# Designing a minibinder against Cas2

A phenylalanine on a β-strand marks the middle of this site on Cas2, a CRISPR-associated endoribonuclease from Methanohalophilus sp. RSK. Around it lie more strand residues, a helix with a hydrophobic face and an acidic loop. The starting binder is a helical protein of 93 residues. All structures and effects on binding described here are a model's predictions, and none has been measured.

Target sequence: MPSKYIVVAYDIENDRTRLQIADILQYYGLMRIQYSVFAGEVPSNKINELSSLLFGNSLAESDTITIFPLCKECQDKVITSEPLPQEIKHLSL

Starting binder: GERRRREEEEEDERIVEFLREKHGLDEDDELIIRLLMRGIRRKLDNSGASDEAFDEYAEKHLKIAERMADENTRWFKEFLELFFEMERRRRSQ

In silico complex, binder last:
């Protein structure tokens, strides 16, 4: 089955919403690589569903969600790269 | 209303076509950027983002894209630049 390697980075203020975003990403098989960054392969026919669930949350003005499509060769760079910039004011559980 | 929505879709498709021709995007790349344009725009509209919040949102996305960019993913930063420039123009009208 065709698949796409993606990185999802988010910065979500509300704790409940942030946990729900993480649960969605894990359900689709992505692995947490940083505090608010997940990465992995997602079946191509699941990309639309994933996006709809992520953006279907009640997002505050400051909340961000970004989906980065990457080539297969790029996945090693993501795993070994330095942490992405983000504000660490929220405790992750 | 309907005229504005149709114009947005046409402009979105022009961005997709430009990047496809310049960088040779695959179907999953094109789907992802279409979904991002719709999701980000809808999120910014629903939250009532101020000009300052819009600029912070755009800057955060571009910084993350810069850290992820290499030869194979430079087009994604270009996508974000085109998209946020287009959205900024709409806000100034």
């Amino acid at each position: 089955m065709p698949s796409k390697y993606i990185v999802v980075a988010y910065d979500i203020e509300n704790d409940r919403t942030r946990l729900q975003i993480a649960d969605i990403l894990q359900y689709y098989g992505l692995m947490r690589i940083q505090y608010s960054v997940f990465a992995g392969e997602v079946p191509s026919n699941k990309i639309n569903e994933l996006s709809s669930l992520l953006f279907g949350n009640s997002l505050a003005e400051s909340d961000t969600i970004t989906i980065f499509p990457l080539c297969k060769e790029c996945q090693d760079k993501v795993i070994t790269s330095e942490p992405l910039p983000q504000e660490i004011k929220h405790l992750s559980l | 209303g309907e005229r504005r929505r149709r114009e947005e879709e046409e402009e979105d498709e022009r961005i997709v076509e430009f990047l496809r021709e310049k960088h040779g995007l695959d179907e999953d790349d094109e789907l992802i950027i279409r979904l991002l344009m719709r999701g980000i725009r809808r999120k910014l509209d629903n939250s009532g983002a101020s000009d300052e919040a819009f600029d912070e949102y755009a800057e955060k996305h571009l910084k993350i894209a810069e850290r992820m960019a290499d030869e194979n993913t430079r087009w994604f930063k270009e996508f974000l630049e085109l998209f946020f420039e287009m959205e900024r123009r709409r806000r100034s009208q």

Each mutant carries substitutions in the binder and is compared with the working design, the best one up to that point.

## 1. Arginine 67 and phenylalanine 76

Changing arginine 67 to alanine and phenylalanine 76 to tyrosine gives a much poorer predicted binder, with no reliable placement on the target. Arg67, in helix 3, had hydrogen-bonded to the backbone of target Pro83 and rested against Pro85. Phe76, in helix 4, had covered target Thr66, Phe68 and Pro69. Alanine lacks arginine's reach, and tyrosine brings a hydroxyl to a largely nonpolar patch, so either could be responsible.

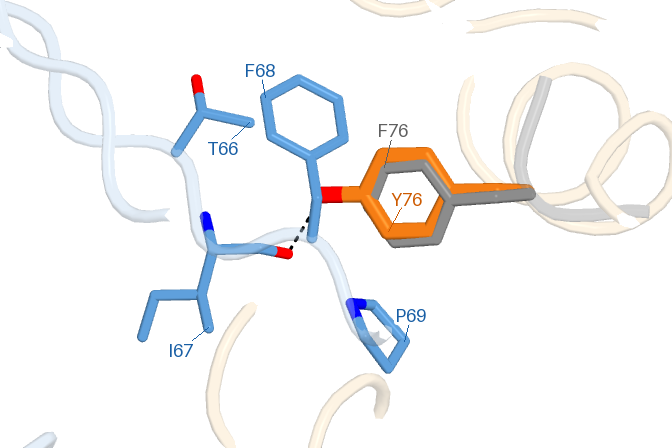
Phenylalanine 76 to tyrosine beside target Thr66, Ile67, Phe68 and Pro69, with the old side chain gray, the new one orange and target residues blue. In every panel, a dashed line is a polar contact in that particular model; a bond that most other predictions lack is treated as absent in the text.

## 2. Leucine 31 and alanine 49

Leucine 31 to tyrosine, together with alanine 49 to tyrosine, is computed to be highly unfavorable. Leu31, in helix 2, had leaned on target Ile47, while Ala49, in a loop, only grazed target Glu61. Either ring may be too bulky, but the mutant's position is too uncertain to tell.

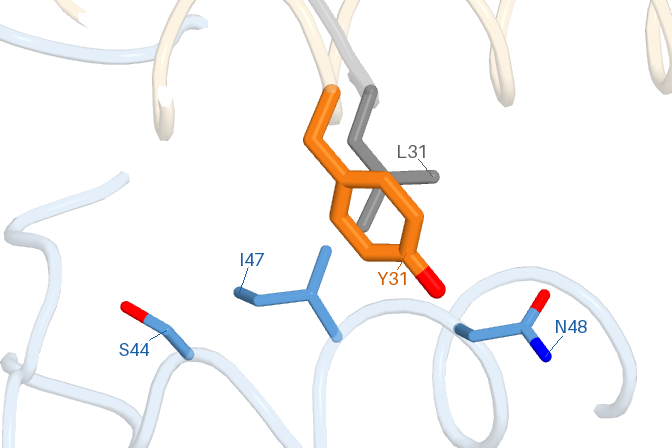
Leucine 31 to tyrosine near target Ser44, Ile47 and Asn48.

## 3. Isoleucine 64

The mutant with isoleucine 64 to asparagine is far inferior by the score. In helix 3, the isoleucine lies against target Phe68 and Leu84; asparagine keeps only Phe68. Binder Met68 also loses Leu84, and binder Arg67 lets go of Pro83 and Pro85. A polar amide probably suits this hydrophobic cluster poorly.

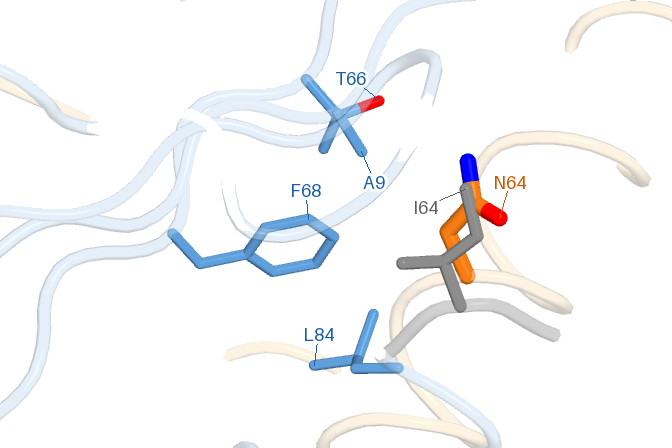
Isoleucine 64 to asparagine among target Ala9, Thr66, Phe68 and Leu84.

## 4. Aspartate 29 and methionine 68

Combining aspartate 29 to tryptophan with methionine 68 to glutamine is predicted to be very damaging, and the model cannot settle on a complex. Asp29, in helix 2, had formed a salt bridge with target Lys4. Met68, in helix 3, had nestled among target Val7, Phe68, Leu70 and Leu84. Removing the charge and making the methionine's position polar are both plausible costs.

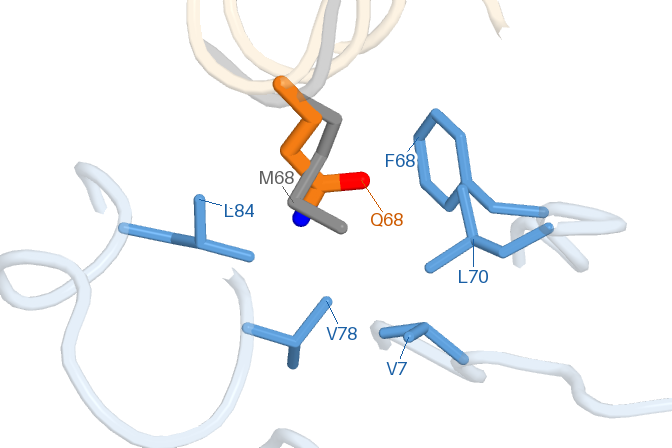
Methionine 68 to glutamine, overlaid on the earlier design's pose, with target Val7, Phe68, Leu70, Val78 and Leu84.

## 5. Threonine 73

Threonine 73 to leucine is predicted to be tolerated, with essentially no change. Both side chains touch target Leu70 from a binder loop, so the added hydrophobic bulk finds no new partner. The working design keeps threonine.

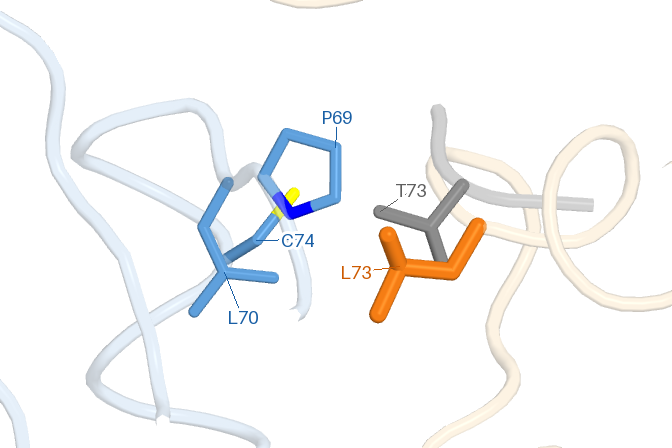
Threonine 73 to leucine near target Pro69, Leu70 and Cys74.

## 6. Glycine 39

Glycine 39 to isoleucine makes a far poorer predicted binder that cannot be placed with confidence. The glycine, in helix 2, only brushes target Phe55. That slight contact may reflect a close approach of the helix, with no room for a branched side chain.

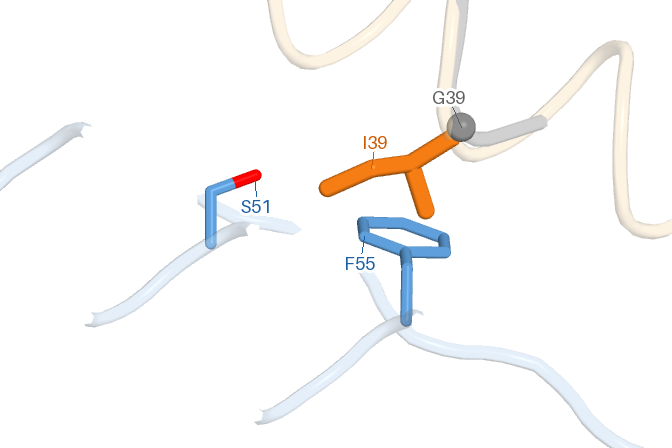
Glycine 39 to isoleucine, overlaid on the earlier design's pose, with target Ser51 and Phe55.

## 7. Alanine 53 and methionine 68

With alanine 53 to glutamate and methionine 68 to isoleucine, the design is greatly inferior by the score and has no dependable pose. Ala53, in helix 3, had touched target Glu61, which another acid could repel. Isoleucine remains hydrophobic but may lack the flexible reach of Met68 toward target Val7 and Leu84. Neither substitution is tested alone.

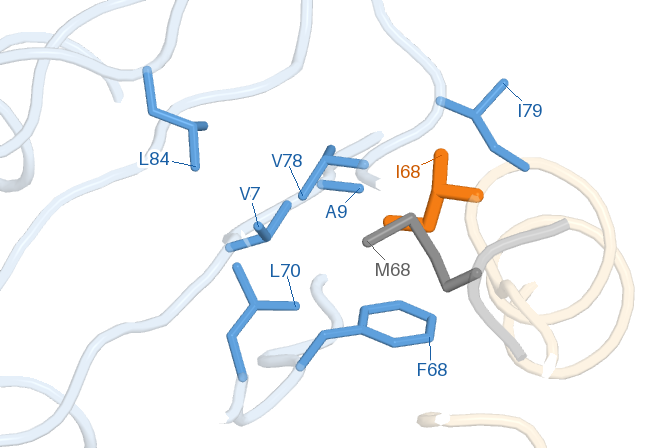
Methionine 68 to isoleucine among target Val7, Ala9, Phe68, Leu70, Val78, Ile79 and Leu84.

## 8. Glycine 39

Glycine 39 to alanine is computed to be strongly unfavorable. The new methyl group meets target Phe55, but binder Ile40 loses that ring. Binder Lys43 also stops lying against target Glu61, and binder Arg67 loses its hydrogen bond to Pro83. Together with the isoleucine result, this suggests that even a small side chain here displaces helix 2.

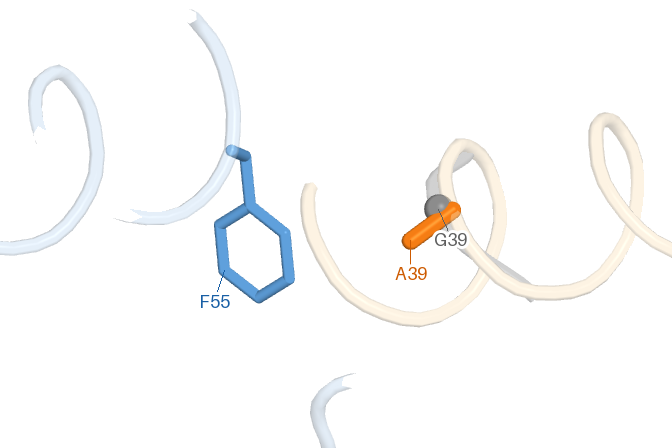
Glycine 39 to alanine beside target Phe55, with the old binder overlaid on the new pose.

## 9. Lysine 43 and histidine 61

Lysine 43 to valine, paired with histidine 61 to tyrosine, is predicted to be advantageous, and both enter the working design. In helix 2, valine keeps the lysine's contact with target Leu59 but gives up Glu61 and the backbone hydrogen bonds to Ala60, Glu61 and Asp63. In helix 3, tyrosine still covers target Thr64 and Thr66, adds Ile65, and trades a hydrogen bond with Thr66 for one with the Ile65 backbone.

Binder Tyr57 now reaches target Glu61 and bonds to the Asp63 backbone, while binder Ala53 loses Glu61 and Arg67 loses its bond to Pro83. The gain may come from better pairing with the strand edge or from the rearrangement at the loop; neither substitution can be credited alone.

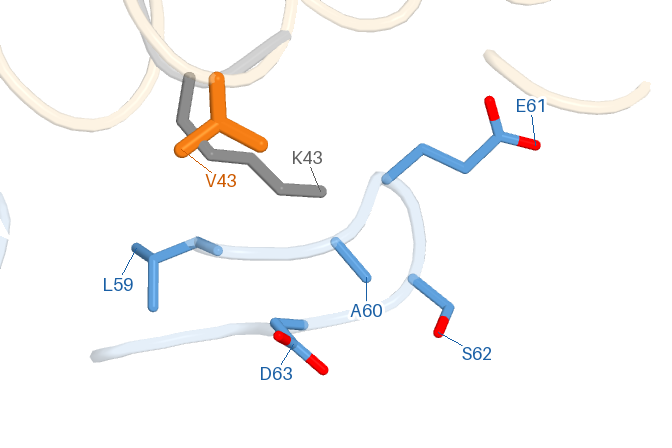
Lysine 43 to valine beside target Leu59, Ala60, Glu61, Ser62 and Asp63.

## 10. Asparagine 72

Asparagine 72 to proline yields a much poorer predicted binder. This loop position keeps its contact with target Cys74 and adds Lys77, and binder Thr73 also reaches Cys74. These gains do not explain the result, though proline's rigid backbone might strain the loop.

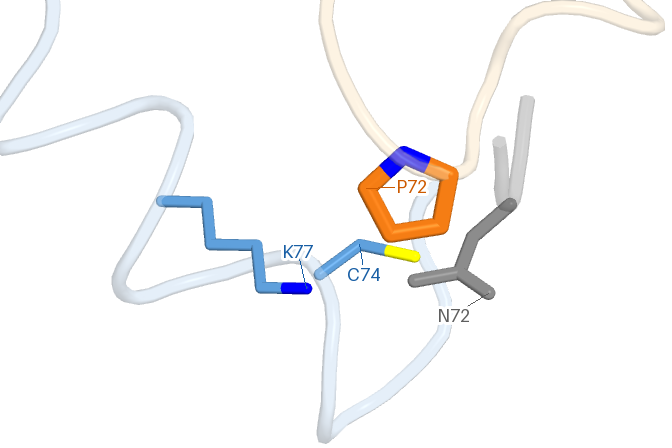
Asparagine 72 to proline near target Cys74 and Lys77.

## 11. Serine 47

Serine 47 to threonine is about level by the score, and serine stays. At the end of helix 2, threonine retains the contact with target Glu61 and adds Ala60, apparently to little effect.

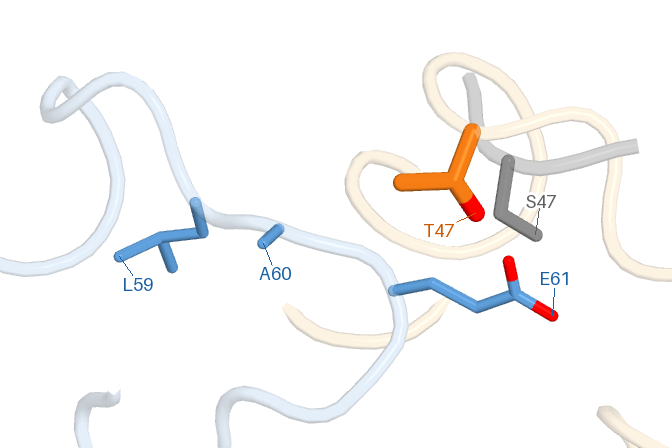
Serine 47 to threonine near target Leu59, Ala60 and Glu61.

## 12. Aspartate 29 and arginine 67

Aspartate 29 to valine with arginine 67 to glutamine is predicted to be severely damaging. Valine touches target Pro69 in place of the salt bridge to Lys4. Glutamine only skims target Pro83, Leu84 and Pro85, whereas arginine rested on Pro85. Binder Asp28, Tyr61 and Phe76 also lose their contacts with target Ile47, Thr66 and Pro69, respectively. The interface seems to loosen broadly, and either substitution could be the cause.

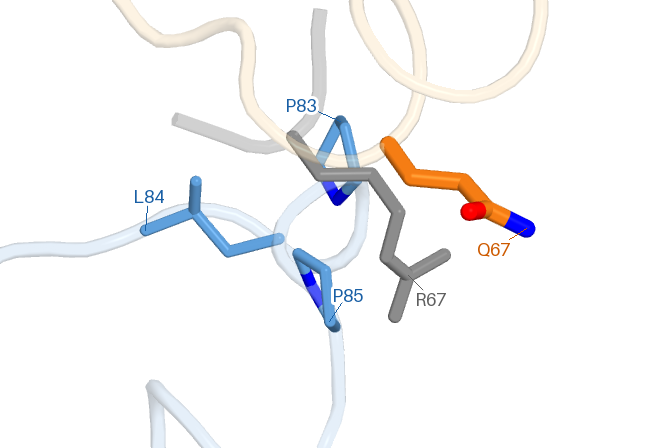
Arginine 67 to glutamine near target Pro83, Leu84 and Pro85.

## 13. Tyrosine 57

Tyrosine 57 to glutamine is superior by the score and joins the working design. From helix 3, glutamine keeps the contacts with target Glu61 and Ser62 and the hydrogen bond to the Asp63 backbone. It gives up Thr64 but adds a hydrogen bond to the Glu61 backbone. A flexible amide probably matches this loop's exposed backbone better than a bulky ring does.

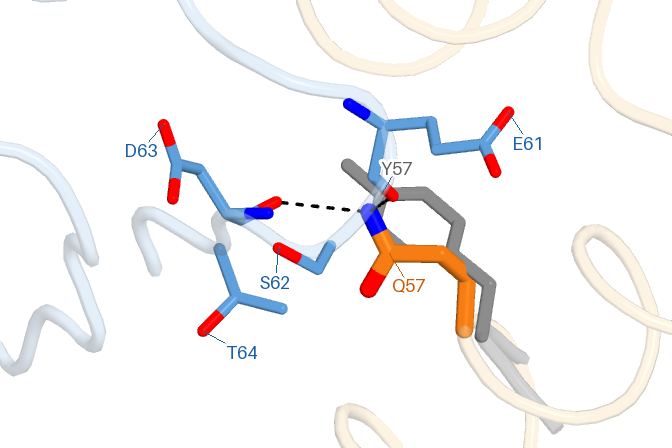
Tyrosine 57 to glutamine beside target Glu61, Ser62, Asp63 and Thr64.

## 14. Aspartate 29 and isoleucine 40

Aspartate 29 to glutamate plus isoleucine 40 to phenylalanine is computed to be very unfavorable, leaving the binder's position unresolved. These helix 2 residues had engaged target Lys4 and Phe55, respectively. Both substitutions preserve the general chemistry but add size, which may upset the fit at either spot.

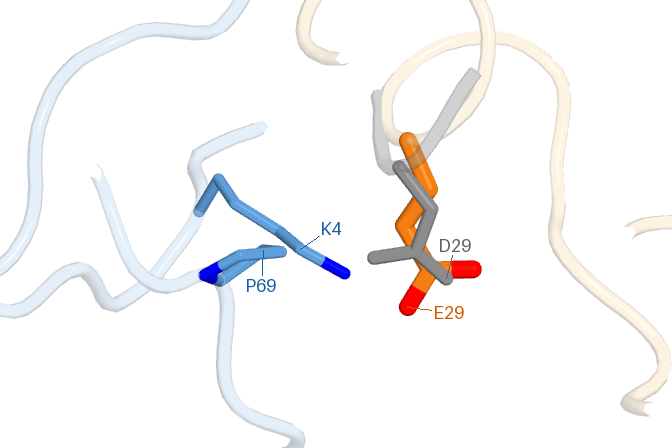
Aspartate 29 to glutamate, overlaid on the earlier design's pose, with target Lys4 and Pro69.

## 15. Isoleucine 32 and lysine 60

The mutant carrying isoleucine 32 to lysine and lysine 60 to arginine is a far poorer predicted binder, without a trustworthy pose. Ile32, in helix 2, had fitted among target Ile47, Ile67 and Pro69, where a charge would probably be costly. Lys60, in helix 3, had formed a salt bridge with target Asp11, bonded to the Ser62 backbone and touched Thr64. Arginine keeps that charge but changes its shape, so it may also contribute.

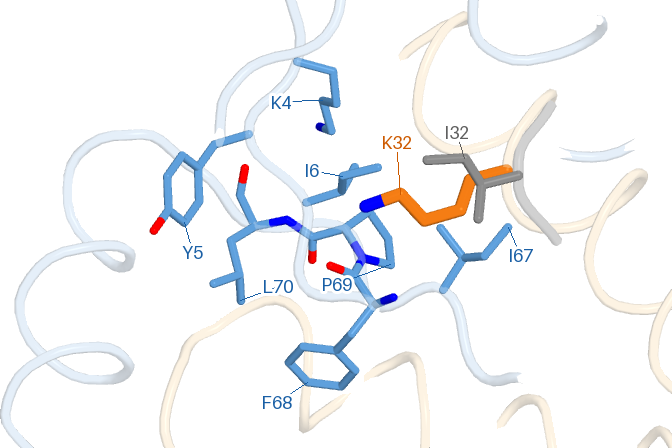
Isoleucine 32 to lysine, overlaid on the earlier design's pose, with target residues including Lys4, Ile6, Ile67 and Pro69.

## 16. Leucine 36 and lysine 60

Leucine 36 to alanine with lysine 60 to arginine is far inferior by the score, and no convincing complex emerges. Leu36, in helix 2, had spanned target Phe55 and Ile67, and alanine would probably leave a gap. Arginine again replaces the partner of target Asp11 and, since it never appears alone, cannot be ruled out as the cause.

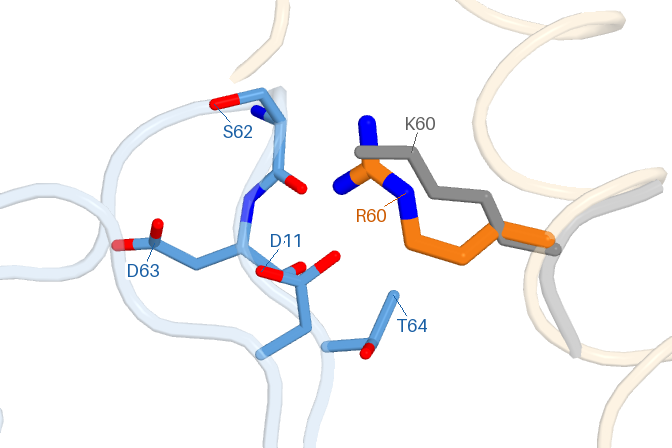
Lysine 60 to arginine, overlaid on the earlier design's pose, with target Asp11, Ser62, Asp63 and Thr64.

## The resulting design

The best design carries lysine 43 to valine, tyrosine 57 to glutamine and histidine 61 to tyrosine. It is a far better predicted binder than the start, and its interface is modelled with confidence.

Final binder: GERRRREEEEEDERIVEFLREKHGLDEDDELIIRLLMRGIRRVLDNSGASDEAFDEQAEKYLKIAERMADENTRWFKEFLELFFEMERRRRSQ

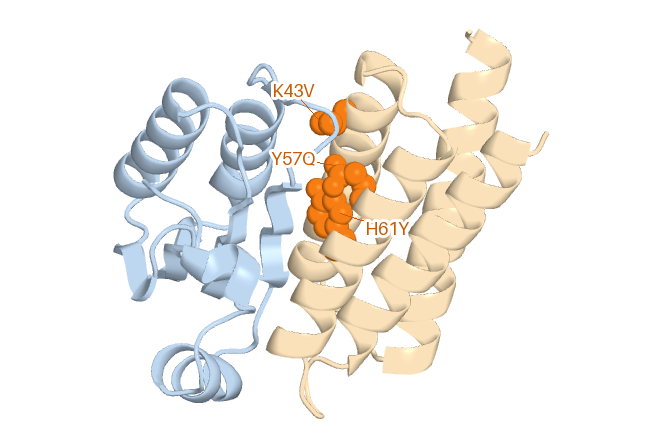
The final complex, with the target pale blue, the binder pale orange and the side chains that differ from the start as orange spheres.

## What this target wants

The predictions favor a hydrophobic face on binder helix 2, where Leu31, Ile32, Leu35, Leu36 and Ile40 cover target Ile47, Phe55 and Ile67, with glycine kept at position 39. Binder Ile64, Met68, Trp75 and Phe76 extend the nonpolar cover over target Val7, Thr66, Phe68 and Pro69.

Along the target's loop and strand edge, they favor hydrogen bonds to backbone, supplied by binder Gln57 and by Tyr61 in combination with Val43. Salt bridges flank the interface: binder Asp26 and Asp29 pair with target Lys4, and binder Lys60 with target Asp11. Binder positions 47 and 73 tolerate the modest changes tried.

The clearest things for a binder to avoid are a side chain at 39, a polar residue such as asparagine at 64 and proline at 72. Replacing Asp29, Lys60, Arg67 or Met68, or resizing or charging the hydrophobic face of helix 2, is also predicted to be risky, although that evidence comes only from paired substitutions.